Side-chain substitutions in a minibinder against holo-[acyl-carrier-protein] synthase

A surface that mixes long, charged side chains with nonpolar ones asks two things of a binder: to cover the nonpolar groups, and to compensate any charge it takes out of water. The site studied here on bacterial holo-[acyl-carrier-protein] synthase is such a surface, with arginine-rich helices alongside aliphatic, aromatic and a few acidic residues. Variants of an 86-residue helical minibinder were each made from, and compared with, the best design so far, called the reference. All structures and effects on binding were computed, and none was measured.

Target sequence: MSVVAVGLDFVDVGRVERMLERHGDRILRRLLTADERFYCQGMAVPARHVAARIAAKEATYKALSQGGSDRVVWWSHVEVVRDSRGRPGLRLYDRAQASAAKLGITQCLVSLTHSDTQAAAIVILLNA

Starting binder and first reference: GTERARRLASQLNRALLEFQRAKRAGDERGAERALARFRELYREASRARRESTDPEEREALHNVISLAMVRAFRDEPEFDAFLDGQ

Folding the sequences together gives this model.
């Protein structure tokens, strides 16, 4: 098992807050899956969790590009999920899944964090 | 299929980079031109998506629009207002 690629991204929480205030659900439907929207909107400070999902999607895009993919990354095809213990994971669909498979990727790891002002995500793509 | 979406993606990214370069150089007129061009391209992509009958093109344009929005919105406050009409 070896690391094929790594992606990292930061997102300003305050900017996400302003986006949500001005545009509401329209912007969320463009950026997030239905399950991601449901999770984030249930949180005390939705903007922090929305920012983390945006960071994860961009980090995944960067990692796939570093791994050699020339496919367009589909935001709706990269989803942050949570297991039964609440730990974050990534699920790739359709074109993102196909891109990862072509690169020999068998496992995607994600770590998320946030403060009052920043959210960050690191994505690690591994082969068998 | 996706040739128009790829062209628009490239043009949107270039307009954003031109804006960022002009802003760093203190070139206010250059920044204004780049912002205006980004706005026009964003509107063009939105229209193309609404009018397209090709499912592959519609999906590609959806992702072009979403990526442009994330990058501009994340990094540049001057772009916040262009979403008001959506």
């Amino acid at each position: 098992m070896s690391v094929v690629a790594v992606g990292l991204d930061f997102v300003d929480v305050g900017r996400v807050e302003r986006m949500l205030e001005r545009h509401g659900d329209r912007i969320l439907r463009r950026l997030l899956t239905a399950d991601e929207r449901f999770y984030c909107q249930g949180m005390a400070v939705p903007a922090r969790h929305v920012a983390a999902r945006i960071a994860a999607k961009e980090a995944t895009y960067k990692a796939l590009s570093q791994g050699g993919s020339d496919r367009v990354v589909w935001w709706s095809h990269v989803e942050v999920v949570r297991d039964s213990r609440g730990r974050p994971g990534l699920r790739l669909y359709d074109r993102a899944q196909a891109s990862a498979a072509k690169l020999g990727i068998t496992q995607c790891l994600v770590s998320l964090t946030h403060s009052d002002t920043q959210a960050a995500a690191i994505v690690i793509l591994l082969n068998a | 299929g996706t040739e128009r979406a790829r062209r628009l993606a490239s043009q949107l990214n270039r307009a954003l980079l031109e804006f960022q370069r002009a802003k760093r150089a203190g070139d206010e007129r250059g920044a204004e031109r780049a912002l205006a061009r980004f706005r026009e391209l964003y509107r063009e992509a939105s229209r193309a998506r609404r009018e397209s009958t090709d499912p592959e093109e519609r999906e590609a344009l959806h992702n072009v629009i979403s990526l442009a929005m994330v990058r501009a919105f994340r990094d540049e406050p001057e772009f916040d207002a262009f979403l008001d009409g959506q």

Relative to the reference, F73E in binder helix 3 and D80W in helix 4 made the predicted interaction with the target weaker. One substitution traded an aromatic ring for a carboxylate, and the other did the reverse. Neither this design nor the starting binder could be placed reliably on the target, so contacts offered no explanation.

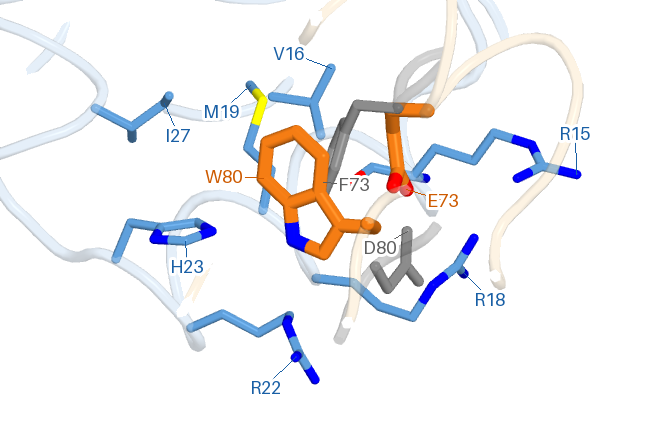
Binder substitutions F73E and D80W near target Arg15, Arg18, Met19 and His23, with old side chains in gray, new ones in orange and target residues in blue. In every panel, a dashed line is a polar contact in that particular model; the description keeps to bonds found in a majority of the models.

The S66V/F73S mutant was expected to bind less avidly than the reference. Both substitutions lay in helix 3, which gained a small branched side chain and lost a large ring. The binding mode remained uncertain, and the two effects could not be separated.

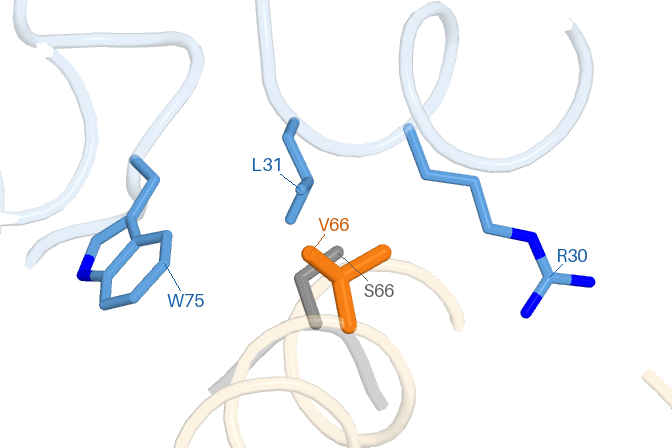
Binder substitution S66V with target Arg30, Leu31 and Trp75.

The E59D/F73Y variant engaged the target far more strongly in the model than the reference did, and became the new reference. Helix 3 now had a well-defined place on the target. Binder Asp59 formed a salt bridge and a backbone hydrogen bond with target Arg30. Binder Tyr73 rested against target Met19 and His23, hydrogen-bonded to that histidine and made a backbone hydrogen bond with target Arg15. The shorter acid and the added hydroxyl may have anchored the helix at separate points, although neither was tested alone.

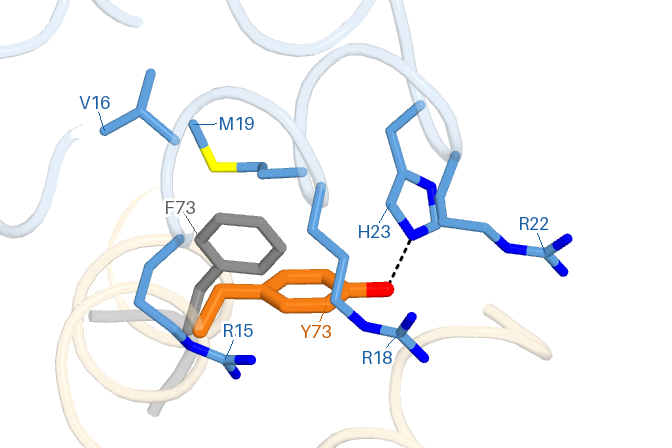
Binder substitution F73Y with target Arg15, Met19 and His23.

The binder with Y73W was predicted to bind far less avidly than the reference. The tryptophan kept contact with target Arg15 and Met19 and reached Val16, but gave up His23. Farther along the helix, binder Asp59 and Asn63 lost polar links to target Arg30, and binder Ser66 left target Leu31. The bulkier ring, lacking tyrosine's hydroxyl, probably shifted the whole helix.

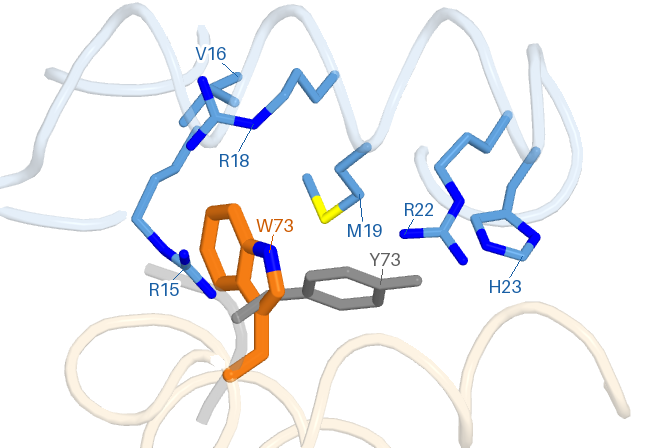
Binder substitution Y73W with target Arg15, Val16, Met19 and His23.

Computed binding by the D84W variant trailed that of the reference by a wide margin. Binder Asp84, in helix 4, had formed salt bridges with target Arg18 and Arg22 and lain against the latter. With tryptophan there, no dependable complex emerged, suggesting that these arginines needed a countercharge that an aromatic surface could not replace.

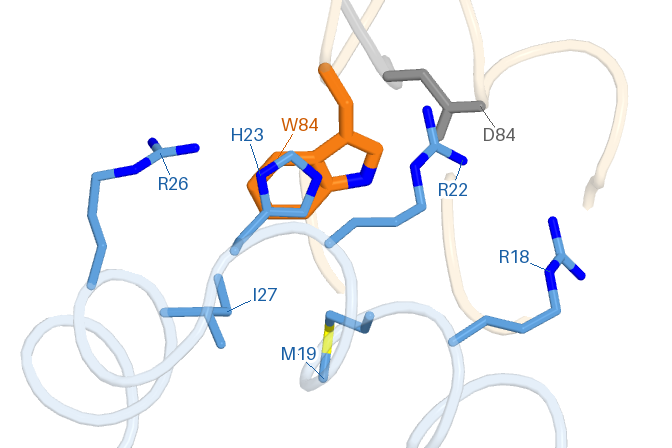
Binder substitution D84W with target Arg18, Arg22 and His23.

Together, R71V and E76L were predicted to be highly unfavorable for binding. Binder Arg71, in helix 3, had paired with target Glu58 and leaned on target Trp75, whereas binder Glu76, in a loop, only grazed target Arg15. The design had no well-defined bound position. Valine has neither the reach nor the charge of arginine, making R71V the likelier cause, though it was not isolated.

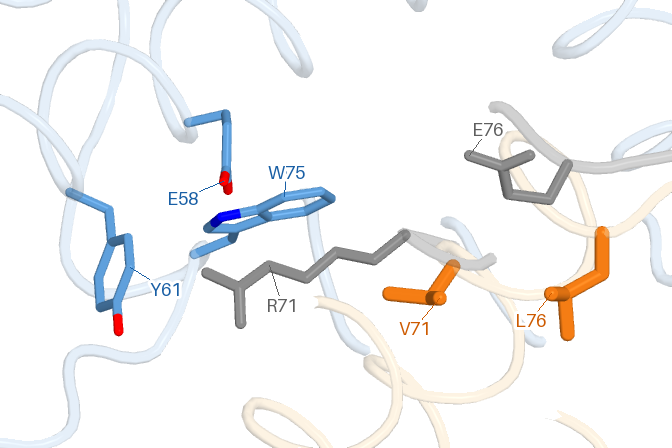
The R71V/E76L binder laid onto the reference pose, with target Glu58, Tyr61 and Trp75.

Relative to the reference, M69S with Y73D made the modelled interaction much weaker. Binder Met69, in helix 3, had covered target His23 and Ile27, next to the contact between binder Tyr73 and target Met19. Two short polar side chains presumably left this largely nonpolar patch uncovered, and the binder's placement became uncertain.

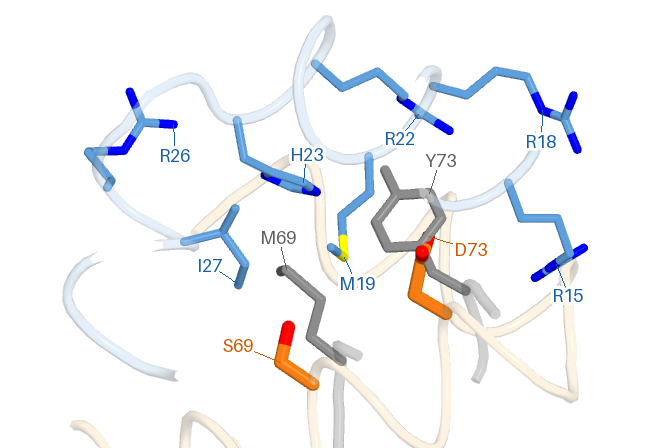
Binder substitutions M69S and Y73D with target Met19, His23 and Ile27.

The D80E/Q86N mutant was expected to bind far less avidly than the reference. Binder Asp80 had bridged target Arg15 and Arg18, but glutamate paired only with Arg18. At the binder's C terminus, asparagine lost glutamine's marginal contacts with target His23 and Arg26. Helix 3 also shed contacts with target Arg30, Leu31 and Trp75. Both substitutions preserved charge, so side-chain length appeared to matter at one or both positions.

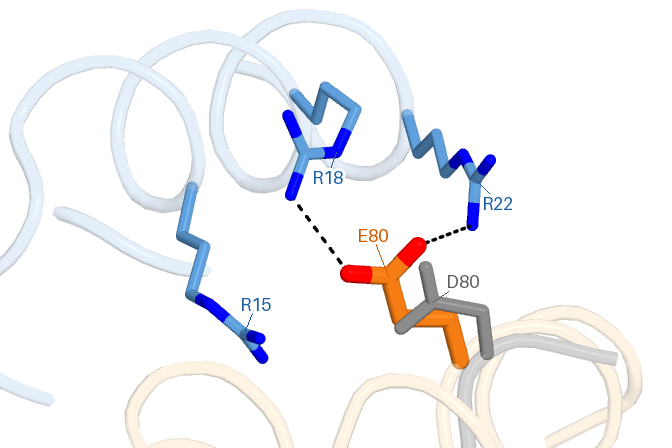
Binder substitution D80E with target Arg15, Arg18 and Arg22.

The H62E/D80A variant was predicted to engage the target less strongly than the reference did. Binder Glu62, in helix 3, kept the histidine's contact with target Arg30 and added a salt bridge to target Arg26. Binder Ala80, however, forfeited the bridges to target Arg15 and Arg18, while binder Arg74 exchanged a hydrogen bond to target Phe10 for pairing with target Glu58. The new ion pairs apparently did not offset the losses.

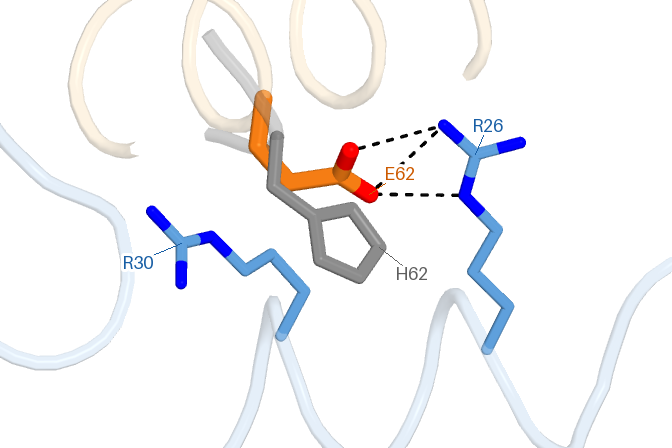
Binder substitution H62E with target Arg26 and Arg30.

Modelled binding by the Q11E/R74E variant fell far behind that of the reference. Binder Gln11, in helix 1, had no persistent partner on the target. Binder Arg74, in helix 3, had engaged a target strand, pairing with Asp9, hydrogen-bonding to the Phe10 backbone and touching Val11. Reversing its charge probably set up repulsion with target Asp9, and no reliable binding mode remained.

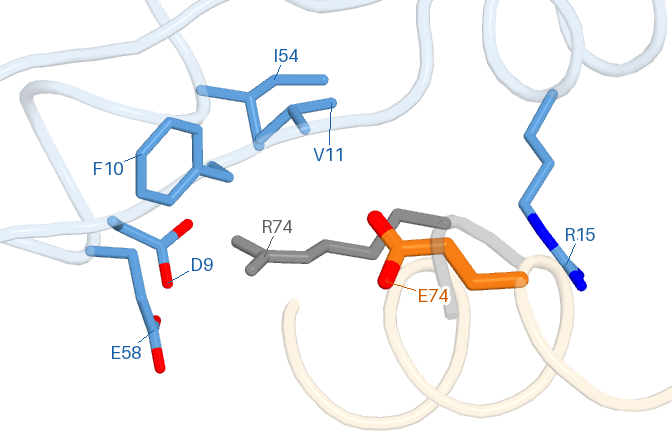
Binder substitution R74E with target Asp9, Phe10, Val11 and Glu58.

R6N combined with E76D was computed to be unfavorable for binding. Binder Arg6, in helix 1, had touched target Val72 while sitting near the like charge of target Arg95. Asparagine kept the first contact and hydrogen-bonded to that arginine. Binder residue 76 skimmed target Arg15 as either acid. These seemingly benign changes did not explain the decline.

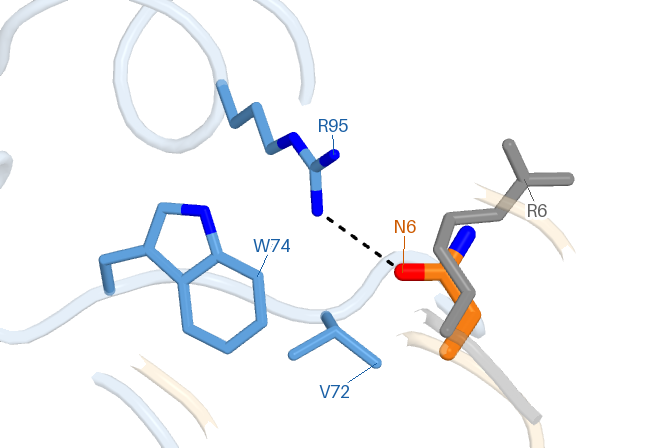
Binder substitution R6N with target Val72, Trp74 and Arg95.

Compared with the reference, N13V made the predicted interaction far weaker. Binder Asn13, in helix 1, had made only glancing contact with target Tyr61, yet the valine design could not be positioned reliably. So slight a contact did not account for the loss, and an effect on the binder's own fold remained possible.

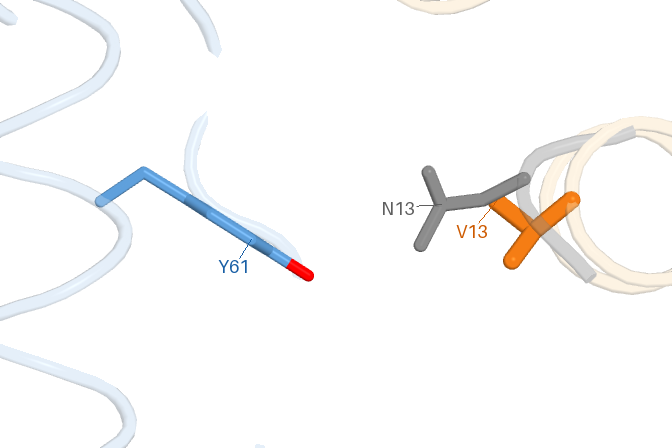
Binder substitution N13V with target Tyr61.

The N13K/D80N mutant was expected to bind less avidly than the reference. Binder residue 13 remained at the fringe of target Tyr61. Binder Asn80 still lay against target Arg18 but lacked aspartate's salt bridges, and backbone hydrogen bonding around target Phe10 and Arg15 changed. Since asparagine nearly matches aspartate in shape, the missing charge was a plausible cause, though the lysine may have contributed.

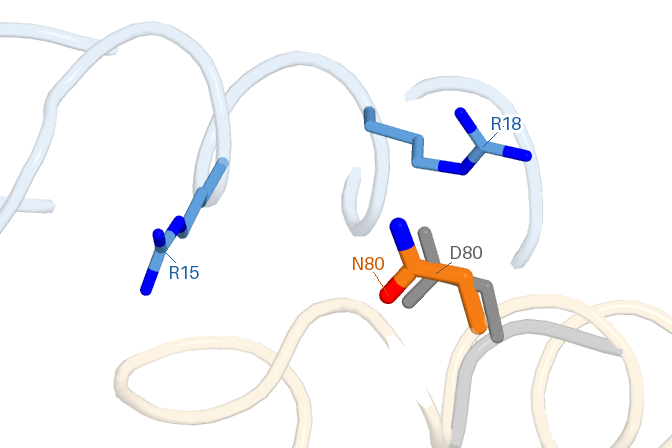
Binder substitution D80N with target Arg15 and Arg18.

The A9G/R74P variant engaged the target far less strongly in the model than the reference did. Binder Ala9, in helix 1, had made no lasting contact, whereas proline removed the side chain that held target Asp9, Phe10 and Val11. Glycine and proline both tend to destabilize helices, so damage to the fold may also explain why no clear bound arrangement was found.

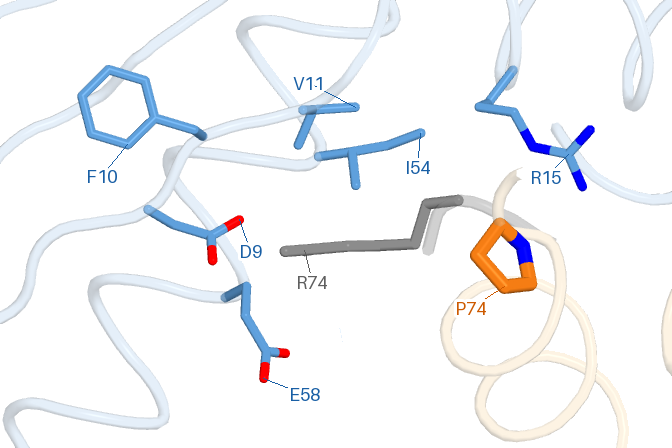
Binder substitution R74P, laid onto the reference pose, with target Asp9, Phe10 and Val11.

Predicted binding by the R6E/S66V variant surpassed that of the reference, and both substitutions were carried forward. Binder Glu6 stayed against target Val72 and replaced a like-charge approach with salt bridges to the target's Arg95 and Arg71. Binder Val66 kept serine's contacts with target Arg30 and Leu31 and added Ile27. Charge pairing and fuller nonpolar packing could each have helped. S66V had earlier fared poorly alongside F73S, which suggested that its partner or the different background was responsible then.

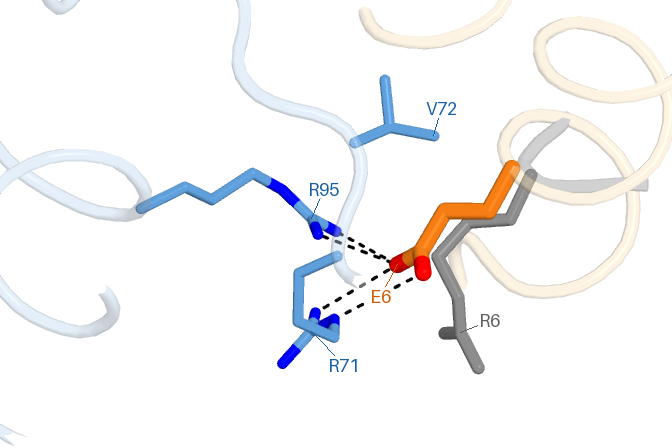
Binder substitution R6E with target Arg71, Val72 and Arg95.

E32R with N63R was predicted to be strongly unfavorable for binding. Binder residue 32, in helix 2, made no consistent target contact in either form. Binder Arg63, in helix 3, still touched target Trp74, but put a positive charge beside target Arg30, where asparagine had made a hydrogen bond. That repulsion may have disturbed the wider interface, since contacts with target Phe10, His23 and Ile27 were also lost.

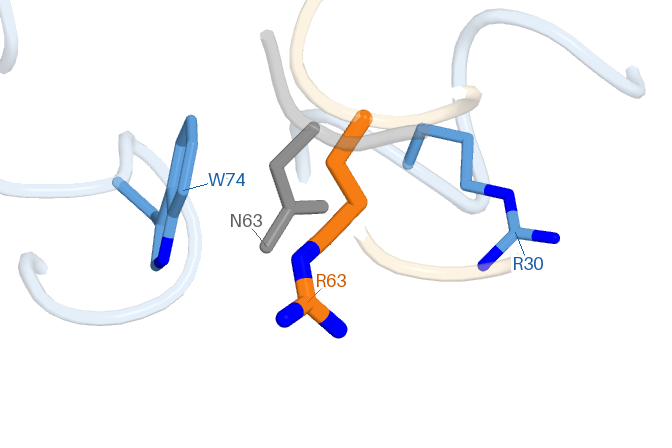
Binder substitution N63R with target Arg30 and Trp74.

Relative to the reference, R74K made the computed interaction stronger, and this design became the reference. Lysine gave up the hydrogen bond to the backbone of target Phe10, but bridged both target Asp9 and Glu58 and lay along Val11 and Ile54. Its smaller charged group probably fitted better between the acids. Elsewhere, some contacts were lost and others formed, including packing of binder Tyr73 against target Arg15.

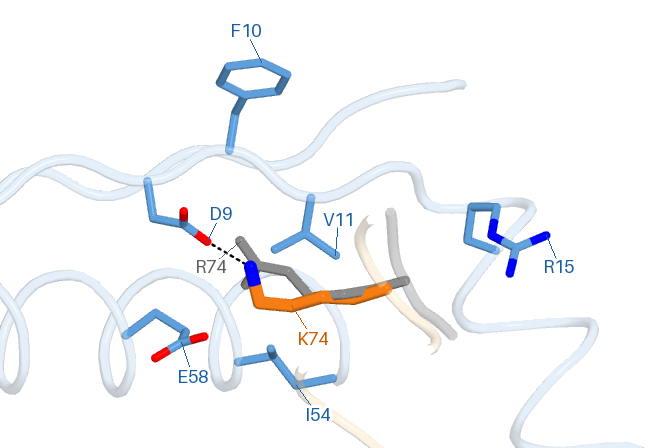
Binder substitution R74K with target Asp9, Val11, Ile54 and Glu58.

The binder with H62Q and L83T was expected to bind far less avidly than the reference. Binder Gln62 stayed against target Arg30 without the histidine's hydrogen bond. In helix 4, binder Thr83 hydrogen-bonded to target Arg22 and His23, where leucine had hardly met the target. These gains were apparently outweighed by wider losses: binder Tyr73 no longer rested on target Arg18 and His23, and binder Lys74 lost its bridge to target Glu58.

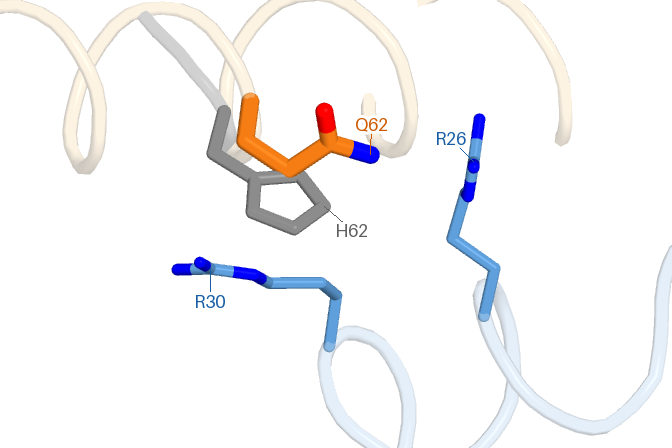
Binder substitution H62Q with target Arg26 and Arg30.

Predicted binding by the L83F variant resembled that of the reference, which was retained. Binder Leu83 had brushed target His23 and Arg26, and phenylalanine brushed only His23. Binder Gln86 lost a backbone hydrogen bond with target Arg26 at no evident cost, consistent with a peripheral role for these contacts.

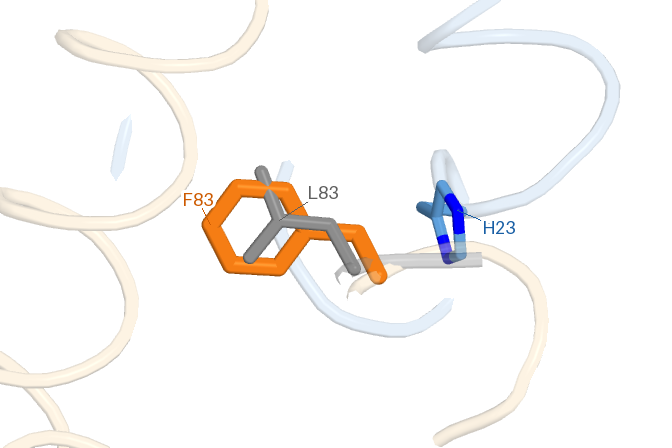
Binder substitution L83F with target His23.

The best design overall carried R6E, E59D, S66V, F73Y and R74K. It had a confidently modelled interface and was predicted to bind far better than the starting binder.

Final sequence: GTERAERLASQLNRALLEFQRAKRAGDERGAERALARFRELYREASRARRESTDPEERDALHNVIVLAMVRAYKDEPEFDAFLDGQ

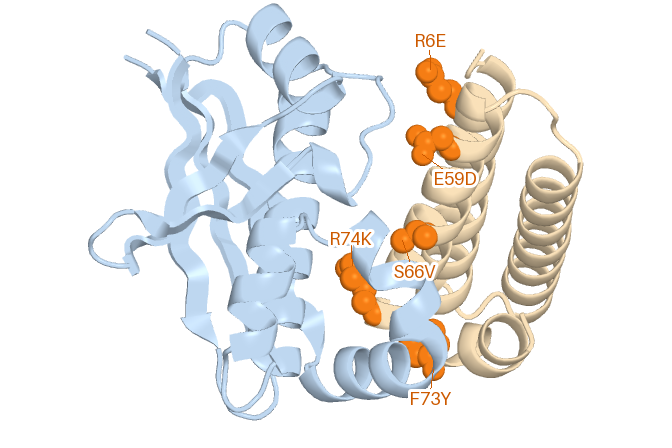
The final complex, with the target in pale blue, the binder in pale orange and side chains that differ from the start as orange spheres.

The predictions favored a binder that laid helix 3 across the target's nonpolar residues. Binder Val66, Leu67, Met69 and Val70 together covered target Met19, His23, Ile27, Leu31, Ile54, Trp74 and Trp75. Binder position 73 was best served by tyrosine, which combined ring packing with hydrogen bonding. Positive charge was favored where the target was acidic, with binder Arg71 at target Glu58, and lysine in preference to arginine at binder position 74, between target Asp9 and Glu58.

Around this center, the predictions favored acids facing the target's arginines: binder Glu6 at target Arg95, binder Asp59 at target Arg30, and binder Asp80 and Asp84 along target Arg15, Arg18 and Arg22. Binder His62 and Asn63 added hydrogen bonds to target Arg30. The clearest substitutions to avoid, each tested alone, were tryptophan at binder positions 73 and 84 and valine at 13. Paired substitutions argued less directly against short polar residues at binder positions 69 and 73, lengthening or neutralizing Asp80, removing the positive charge at 71 or 74, and placing an arginine beside target Arg30.